User: Which surface of the Planktothrix mobilization protein does this nanobody cover?

Target, possibly one domain of the protein: MKNPTKFQNQSKLKRIDVRVSEAELLLLQQYSTERQLSISEYVRRCSLSRNLPRPPTHSSKTTLSILVSKLIEELSALNTIARSSNHPDISERAVSIAQLLSEISQVSL

Starting nanobody: DVQLQASGGGSVQAGGSLRLSCVASQNIFSNYLSGWYRQVPGSQRERVALILYAFIQYAGSVEGRFTISRDNAKNSIYLQMNNLKPEDSAVYYCRAQRGRDYWGQGTQVTVSS

Computed backbone of the complex, before any changes:
């Protein structure tokens, strides 16, 4: 004997609104695009397929790390030019900038 | 805390080669300014080589003879020293900077003429 204690409703899709910072929006755009999903679908899948865990910790720190890495690549290129042009004073400025970039990557957010 | 262990020093004749290794107790070299310094008794430590991602810098006195490298899987940095000269004789220290300075205990390099 079957007892239908639960009743499934087909309902219209509902909307939720979530406030995010500008940095959070950029990360959501990146993560969803990497998976070829809309932001809405990305959020839905992450929220429902995983128990509401704390958000991934790679938000601000991961973005900062990526930016620091790109800046170091540009600094390395400038340092190469400075060395080939025999400008040791410029090469020493590059070391100072590299140290500052390393310190920036260590800032706690 | 992070601990750095330097090794690979020794005695060689001028023109010889040595390879120094520095192993960290945890991942520090992959994204923190690191490098090699050397010190002769009675003098201050001098910078020999630096590495931060793709950024590499050498002291002018060693450029072309020394090569710094990193192996992130082994938490290590290296200094390949070729065409060694007596003036390269010193204690070599590895350094990594993460909020503070971490220094290895040093490894002696002695180059005889």
């Amino acid at each position: 004997m079957k007892n239908p204690t639960k009743f499934q409703n087909q309902s219209k899709l509902k909307r939720i609104d979530v406030r995010v910072s500008e940095a959070e929006l950029l990360l959501l755009q990146q993560y969803s695009t990497e998976r070829q999903l809309s932001i809405s679908e990305y959020v839905r899948r992450c929220s429902l397929s995983r128990n509401l865990p704390r958000p991934p910790t790679h938000s601000s720190k991961t973005t900062l790390s990526i930016l620091v890495s790109k800046l170091i690549e540009e600094l390395s290129a400038l340092n190469t030019i400075a060395r080939s042009s025999n400008h040791p004073d410029i090469s020493e400025r590059a070391v100072s900038i590299a140290q500052l970039l390393s310190e920036i990557s260590q800032v706690s957010l | 805390d992070v601990q750095l262990q330097a090794s690979g020093g020794g005695s060689v004749q001028a023109g010889g080669s040595l390879r120094l290794s520095c192993v960290a107790s945890q991942n520090i070299f992959s994204n923190y300014l690191s490098g090699w310094y050397r010190q002769v008794p009675g003098s201050q430590r001098e910078r020999v080589a630096l590495i931060l991602y793709a950024f590499i810098q050498y002291a002018g006195s060693v450029e072309g003879r020394f090569t710094i490298s990193r192996d992130n899987a082994k938490n290590s940095i290296y200094l390949q020293m070729n065409n060694l000269k007596p003036e390269d004789s010193a204690v070599y220290y590895c350094r990594a900077q993460r909020g503070r300075d971490y220094w290895g205990q040093g490894t002696q390099v002695t180059v005889s003429s």

Reply: It covers a helical surface where the target's hydrophobic I72, L75, A94, V95 and A98 lie among polar residues, including N79, R83, E92 and Q106. The binder's CDR2 sets F55 against the hydrophobic patch, CDR1 and CDR3 reach Q106, and the framework supplies salt bridges. Numbering is sequential along each chain, not an antibody scheme.

All structures and outcomes here are computed predictions rather than measurements. Each mutant is compared with the reference, the best design so far.

User: What does L33Y do?

Reply: It leaves predicted binding about the same. In CDR1, leucine touches target Q99 and makes a backbone hydrogen bond to S102. Tyrosine loses that bond but adds target A98, and binder F55 picks up target S76, perhaps an even trade.

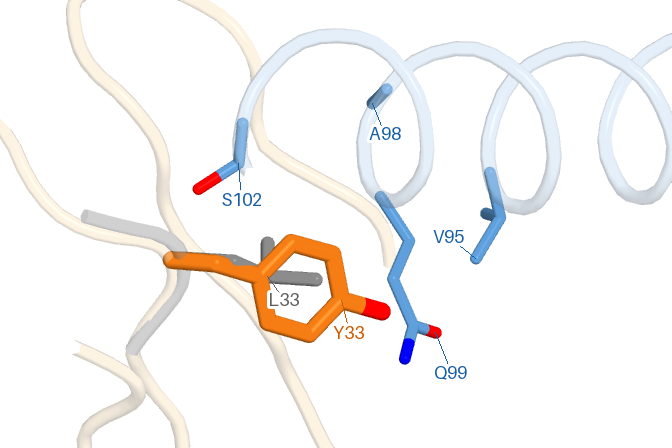
L33Y near target V95, A98, Q99 and S102, with the old side chain gray, the new one orange and target residues blue. Throughout, dashed lines are the polar contacts of just the one model drawn; the discussion ignores those that don't recur across predictions.

User: And I56L?

Reply: The prediction is essentially unchanged. This CDR2 position bonds to target N79 through its backbone, which either side chain allows. New contacts from binder F55 to target S76 and binder Q57 to target N79 bring no evident benefit.

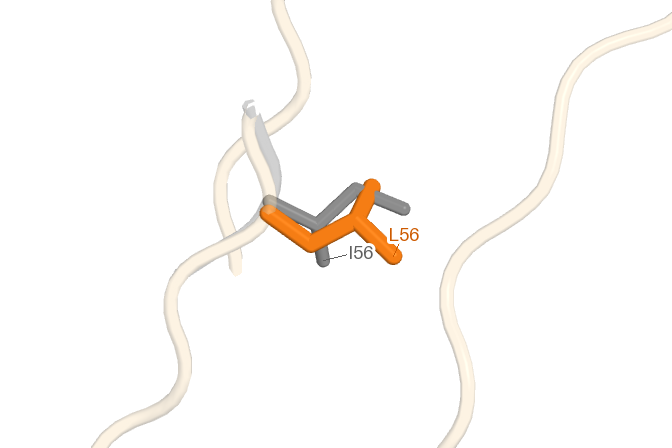
I56L in close-up.

User: What about Y53L?

Reply: It comes out level too. Leucine keeps this CDR2 position against target I72 and adds S69, suggesting that a nonaromatic hydrophobic side chain can do the same job.

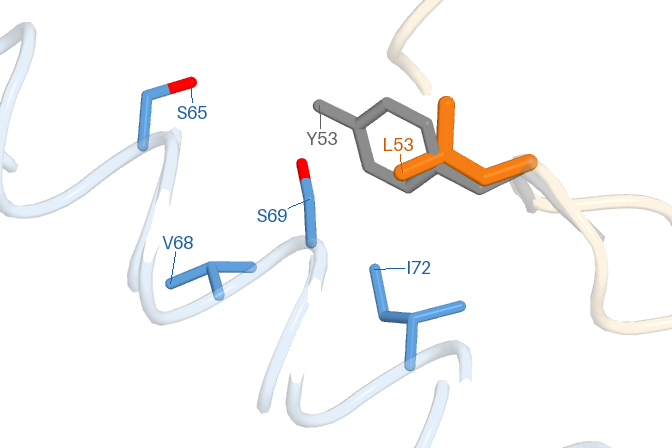
Y53L near target S65, V68, S69 and I72.

User: How does Q57Y+Y58F fare?

Reply: It is a better predicted binder and becomes the reference. In CDR2, Q57 hydrogen-bonds to the backbone of target S91 and touches V95; Y57 lies against both and hydrogen-bonds to E92. Binder F58 meets target R83, whereas Y58 has no steady contact. Both rings plausibly cover more surface, but their contributions cannot be separated.

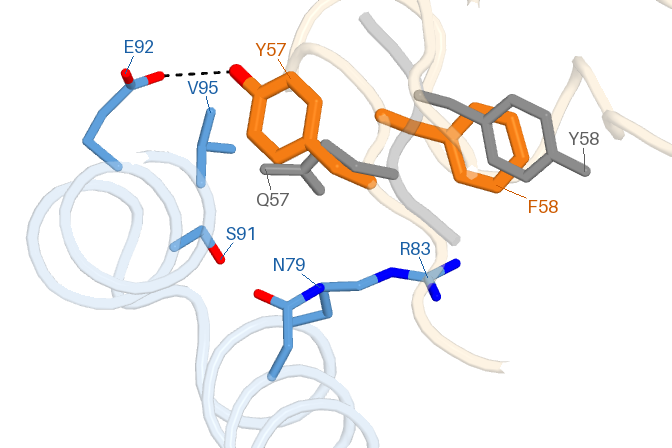
Q57Y+Y58F near target R83, S91, E92 and V95.

User: What happens with L52D+G99Y?

Reply: It is predicted to destabilize the complex severely, leaving no reliable binding position. In the reference, CDR2's L52 touches target I72 and A98, and the backbone of CDR3's G99 bonds to target Q106. A charge against hydrophobic residues or a bulky ring replacing glycine could each be responsible.

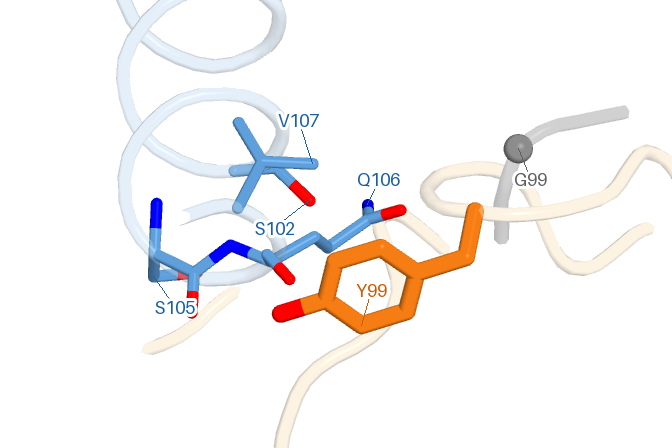
G99Y laid onto the reference pose, near target S102, S105, Q106 and V107.

User: What does L33Y do in the current reference?

Reply: It makes little predicted difference. Tyrosine again keeps target Q99 and exchanges the S102 bond for contact with A98. Binder Q97 also loses its backbone bond to target Q106.

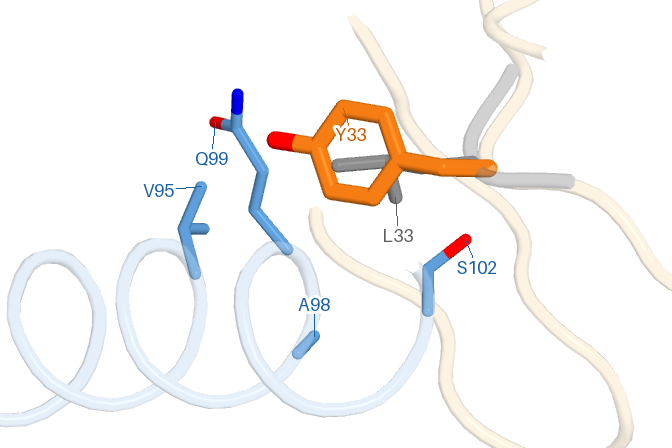
L33Y near target V95, A98, Q99 and S102.

User: And I56L in this background?

Reply: It roughly ties in the prediction, so isoleucine stays. The backbone bond to target N79 persists, and the side chain's branching seems to matter little.

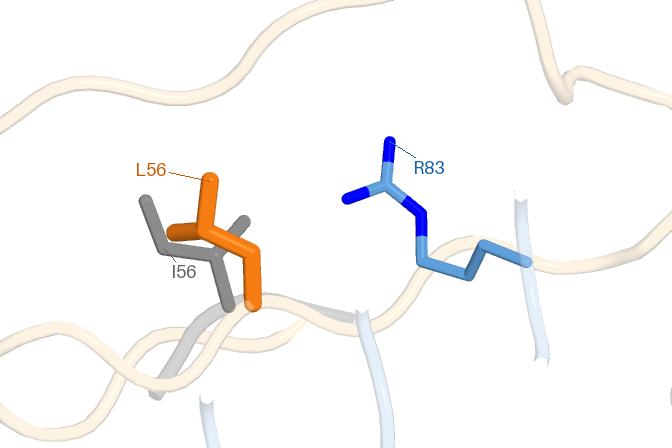
I56L near target R83.

User: What about Y32Q+F55Y?

Reply: This mutant comes out far behind in the prediction and cannot be placed with confidence. In the reference, CDR1's Y32 rests against target Q106, while binder F55 nestles among target L75, S76, N79, A94, V95 and A98. Either change could disrupt packing, and this pair alone cannot show which.

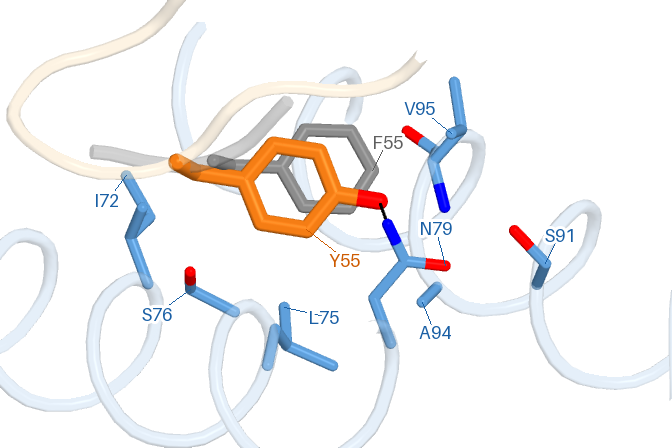
F55Y near target L75, S76, N79, A94 and V95.

User: And F55Y alone?

Reply: It is expected to hurt badly, again leaving the binding position uncertain. Tyrosine adds only a hydroxyl, so the site around the phenylalanine probably lacks room or a hydrogen-bond partner for it. This could account for the previous result, though it does not show Y32Q to be harmless.

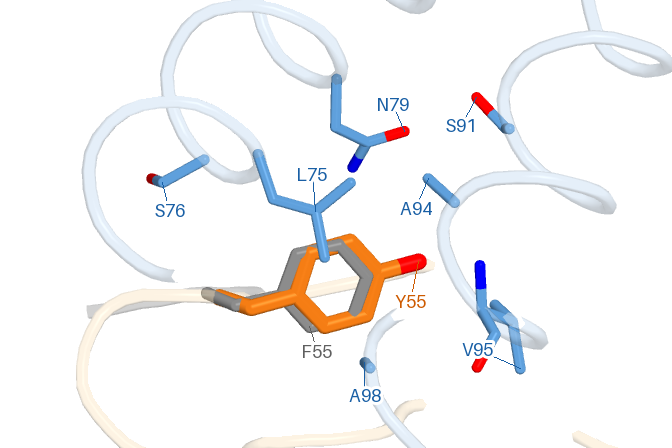
F55Y laid onto the reference pose, near target L75, N79, A94, V95 and A98.

User: How does G99L do?

Reply: It is a poorer predicted binder. Leucine keeps the backbone bond to target Q106 and adds packing with E103, Q106 and V107, while binder R98 gains bonds to the target backbone at S102 and S105. However, binder Y32 loses its packing with Q106, and Q97 its backbone bond there. Glycine may permit a loop shape that larger residues disturb.

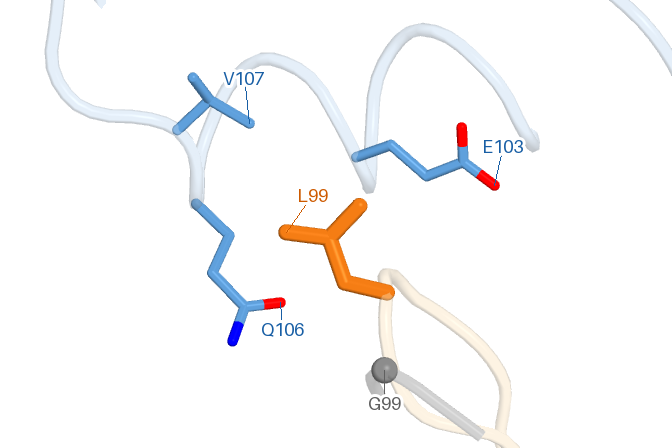
G99L near target E103, Q106 and V107.

User: What does Y57E do?

Reply: It is predicted to destabilize the complex greatly. Glutamate still touches target V95 and bonds to N79, but gives up tyrosine's contacts with S91 and E92. Binder I56 also loses its bond to target N79, and F58 leaves target R83. Losing the ring and placing a negative charge near E92 may both contribute.

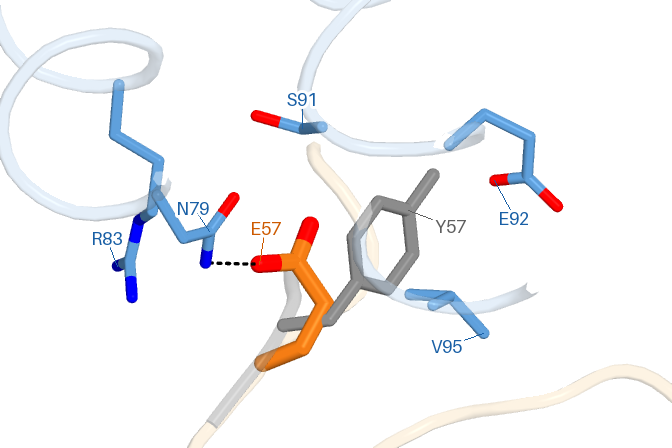
Y57E near target N79, R83, S91, E92 and V95.

User: And F55L?

Reply: It falls far behind in the prediction, with no dependable arrangement on the target. Leucine is hydrophobic but probably cannot fill the space between target L75, A94 and their neighbors as the flat ring does. Together with F55Y, this suggests a site selective for both shape and polarity.

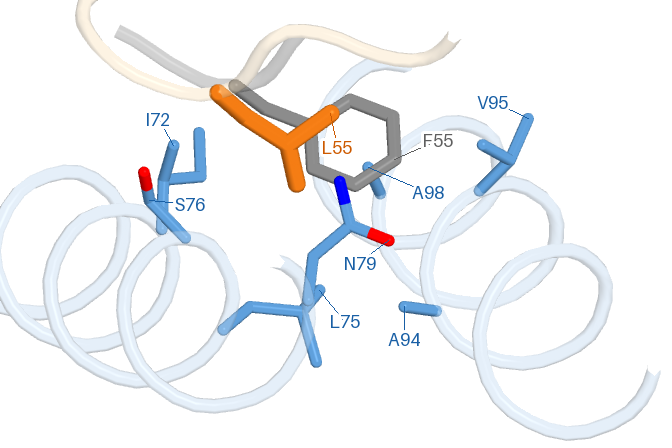
F55L near target L75, S76, N79, A94, V95 and A98.

User: What about L50V?

Reply: It is a much better predicted binder and becomes the reference, on top of Q57Y+Y58F. Both side chains at this CDR2 position touch target V95, and binder L33 gains packing against target S102. Shorter valine may let its neighbors settle closer, but the contacts do not explain so large a gain.

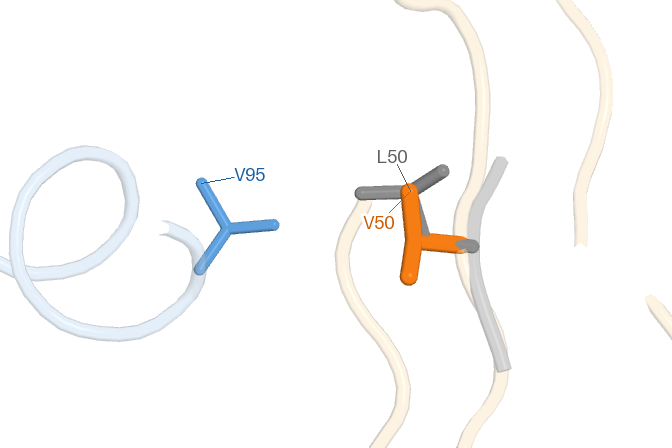
L50V near target V95.

User: How does A54I fare?

Reply: It is expected to hurt. This CDR2 position keeps its backbone bond to target S76, and isoleucine adds packing with E73 and S76. Binder L52 gains target S102, but binder L33 loses it and V50 leaves target V95. The added bulk may shift how the nanobody sits.

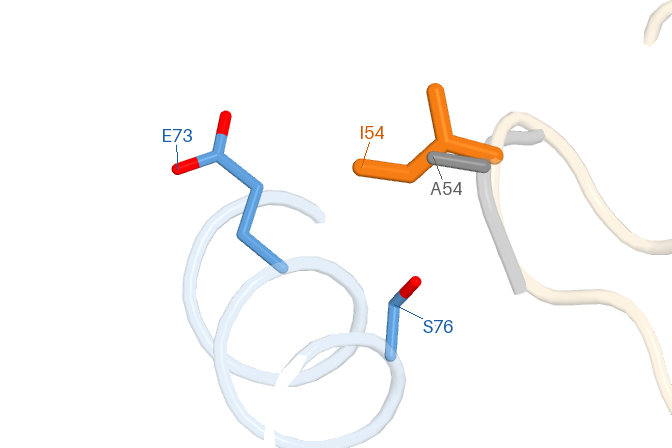
A54I near target E73 and S76.

User: And Y53R?

Reply: It comes out behind in the prediction. Arginine retains target I72 and hydrogen-bonds to S69, and binder L52 gains target S102. Yet binder L33 loses target A98 and S102, and binder Q97 loses a bond to target Q99. Since leucine was tolerated earlier, an uncharged side chain may suit I72 better.

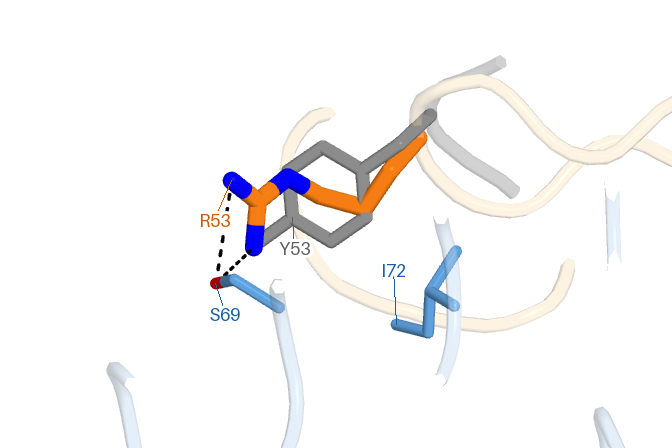
Y53R near target S69 and I72.

User: What happens with Y32L+A54S?

Reply: The result is a far poorer predicted binder. Both positions keep their contacts, with target Q106 and S76 respectively. Elsewhere, binder L33 and Y57 lose packing with target S102 and E92, and G99 loses its bond to target Q106, although binder L52 and Q97 gain packing with target S102 and Q99. The cost seems indirect and cannot be assigned to either mutation.

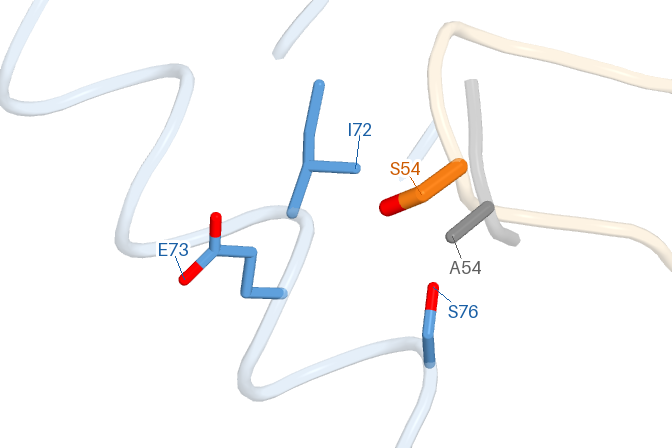
A54S near target I72, E73 and S76.

User: What about L33M+R98L?

Reply: It is predicted to destabilize the complex. Methionine keeps target A98 and Q99 but loses S102. In CDR3, L98 rests against target Q106, which arginine only grazes, while binder Y32 and G99 lose their hold on it. As with G99L, new packing may displace more useful contacts, though neither mutation is isolated here.

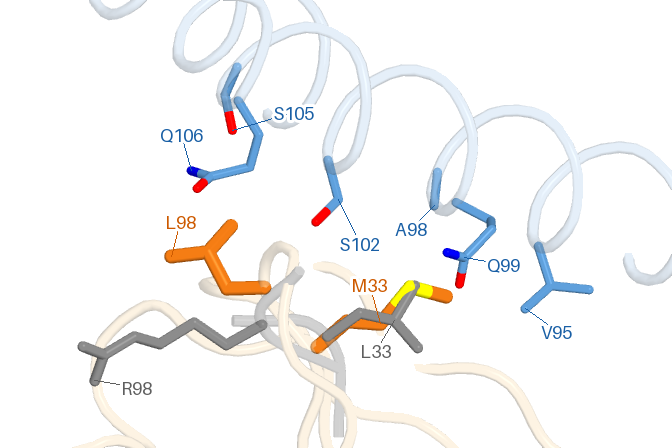
L33M+R98L near target A98, Q99, S102 and Q106.

User: And I56F+R95N?

Reply: This pair is expected to hurt considerably. Binder F56 retains the backbone bond to target N79, while CDR3's N95 lacks arginine's marginal contact with target Q99. Binder L52 and Q97 gain packing, but L33 loses target A98 and S102, and F58 loses target R83. Either the larger ring or the lost arginine could be unsettling its neighbors.

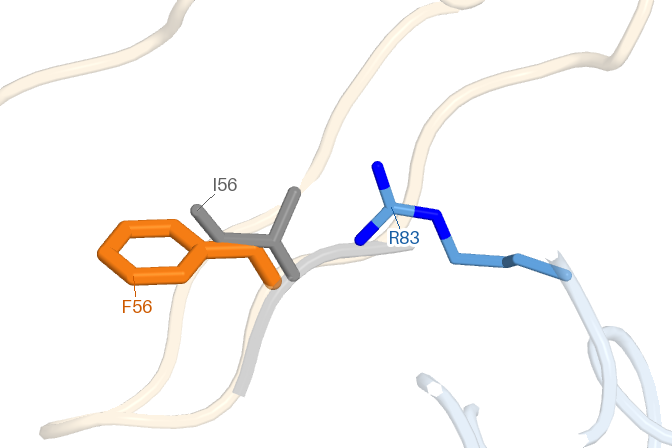
I56F near target R83.

User: What does L33Y do with V50 present?

Reply: It comes out ahead in the prediction and becomes the reference. Tyrosine keeps target A98 and Q99 and exchanges S102 for V95. Binder L52 picks up S102, while binder Q97 loses its bond to target Q99. Only L50V distinguishes this from the previous L33Y mutant, so the smaller valine may leave room for the ring to reach V95.

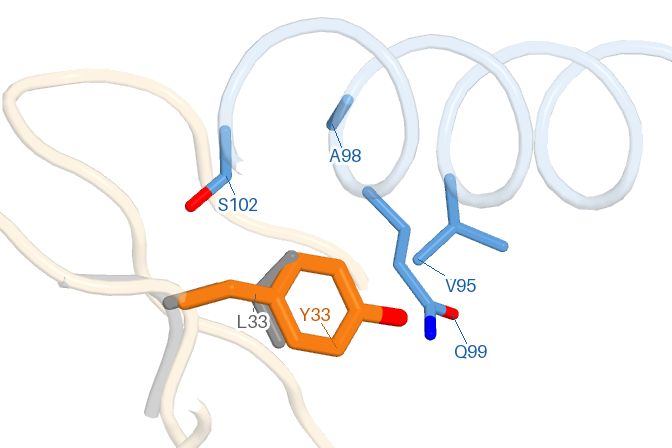
L33Y near target V95, A98, Q99 and S102.

User: Which design is best overall?

Reply: L33Y+L50V+Q57Y+Y58F, a far better predicted binder than the start, with a confidently modelled interface.

Its sequence: DVQLQASGGGSVQAGGSLRLSCVASQNIFSNYYSGWYRQVPGSQRERVAVILYAFIYFAGSVEGRFTISRDNAKNSIYLQMNNLKPEDSAVYYCRAQRGRDYWGQGTQVTVSS

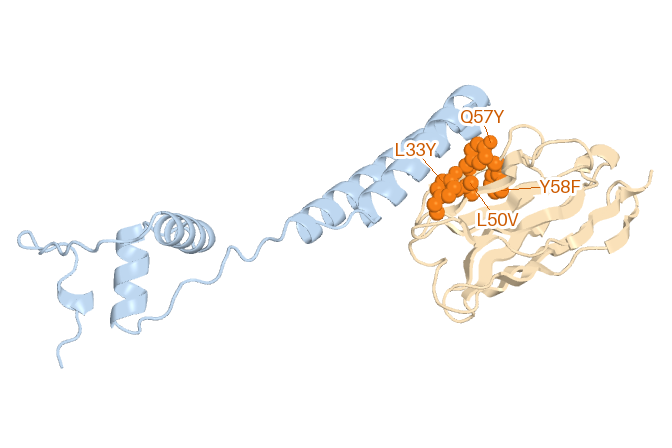
The whole final complex, with the target pale blue, the binder pale orange and side chains that differ from the start as orange spheres.

User: What does this target want from a binder?

Reply: The predictions favor a closely fitted hydrophobic center. Binder position 55 wants phenylalanine, as neither tyrosine nor leucine substitutes. Around it, binder L52 covers target I72 and A98, and position 53 accepts tyrosine or leucine. Target V95 is best served by a compact valine at binder position 50 with tyrosines at 33 and 57, Y33 helping only once V50 is present.

At the edges, the favored design pairs binder Y57 and framework R47 with target E92, and binder F58 and framework E63 with target R83, although the framework salt bridges are untested by mutation. Binder A54 and I56 make backbone bonds to target S76 and N79, while binder Y32, Q97 and G99 hold target Q106.

The predictions argue against bulk at binder positions 54 and 99, glutamate at 57 and arginine at 53, and less certainly against aspartate at 52, seen only in a pair. Extra contacts at the edge are best avoided when they disturb the fit around target V95, A98 and Q106.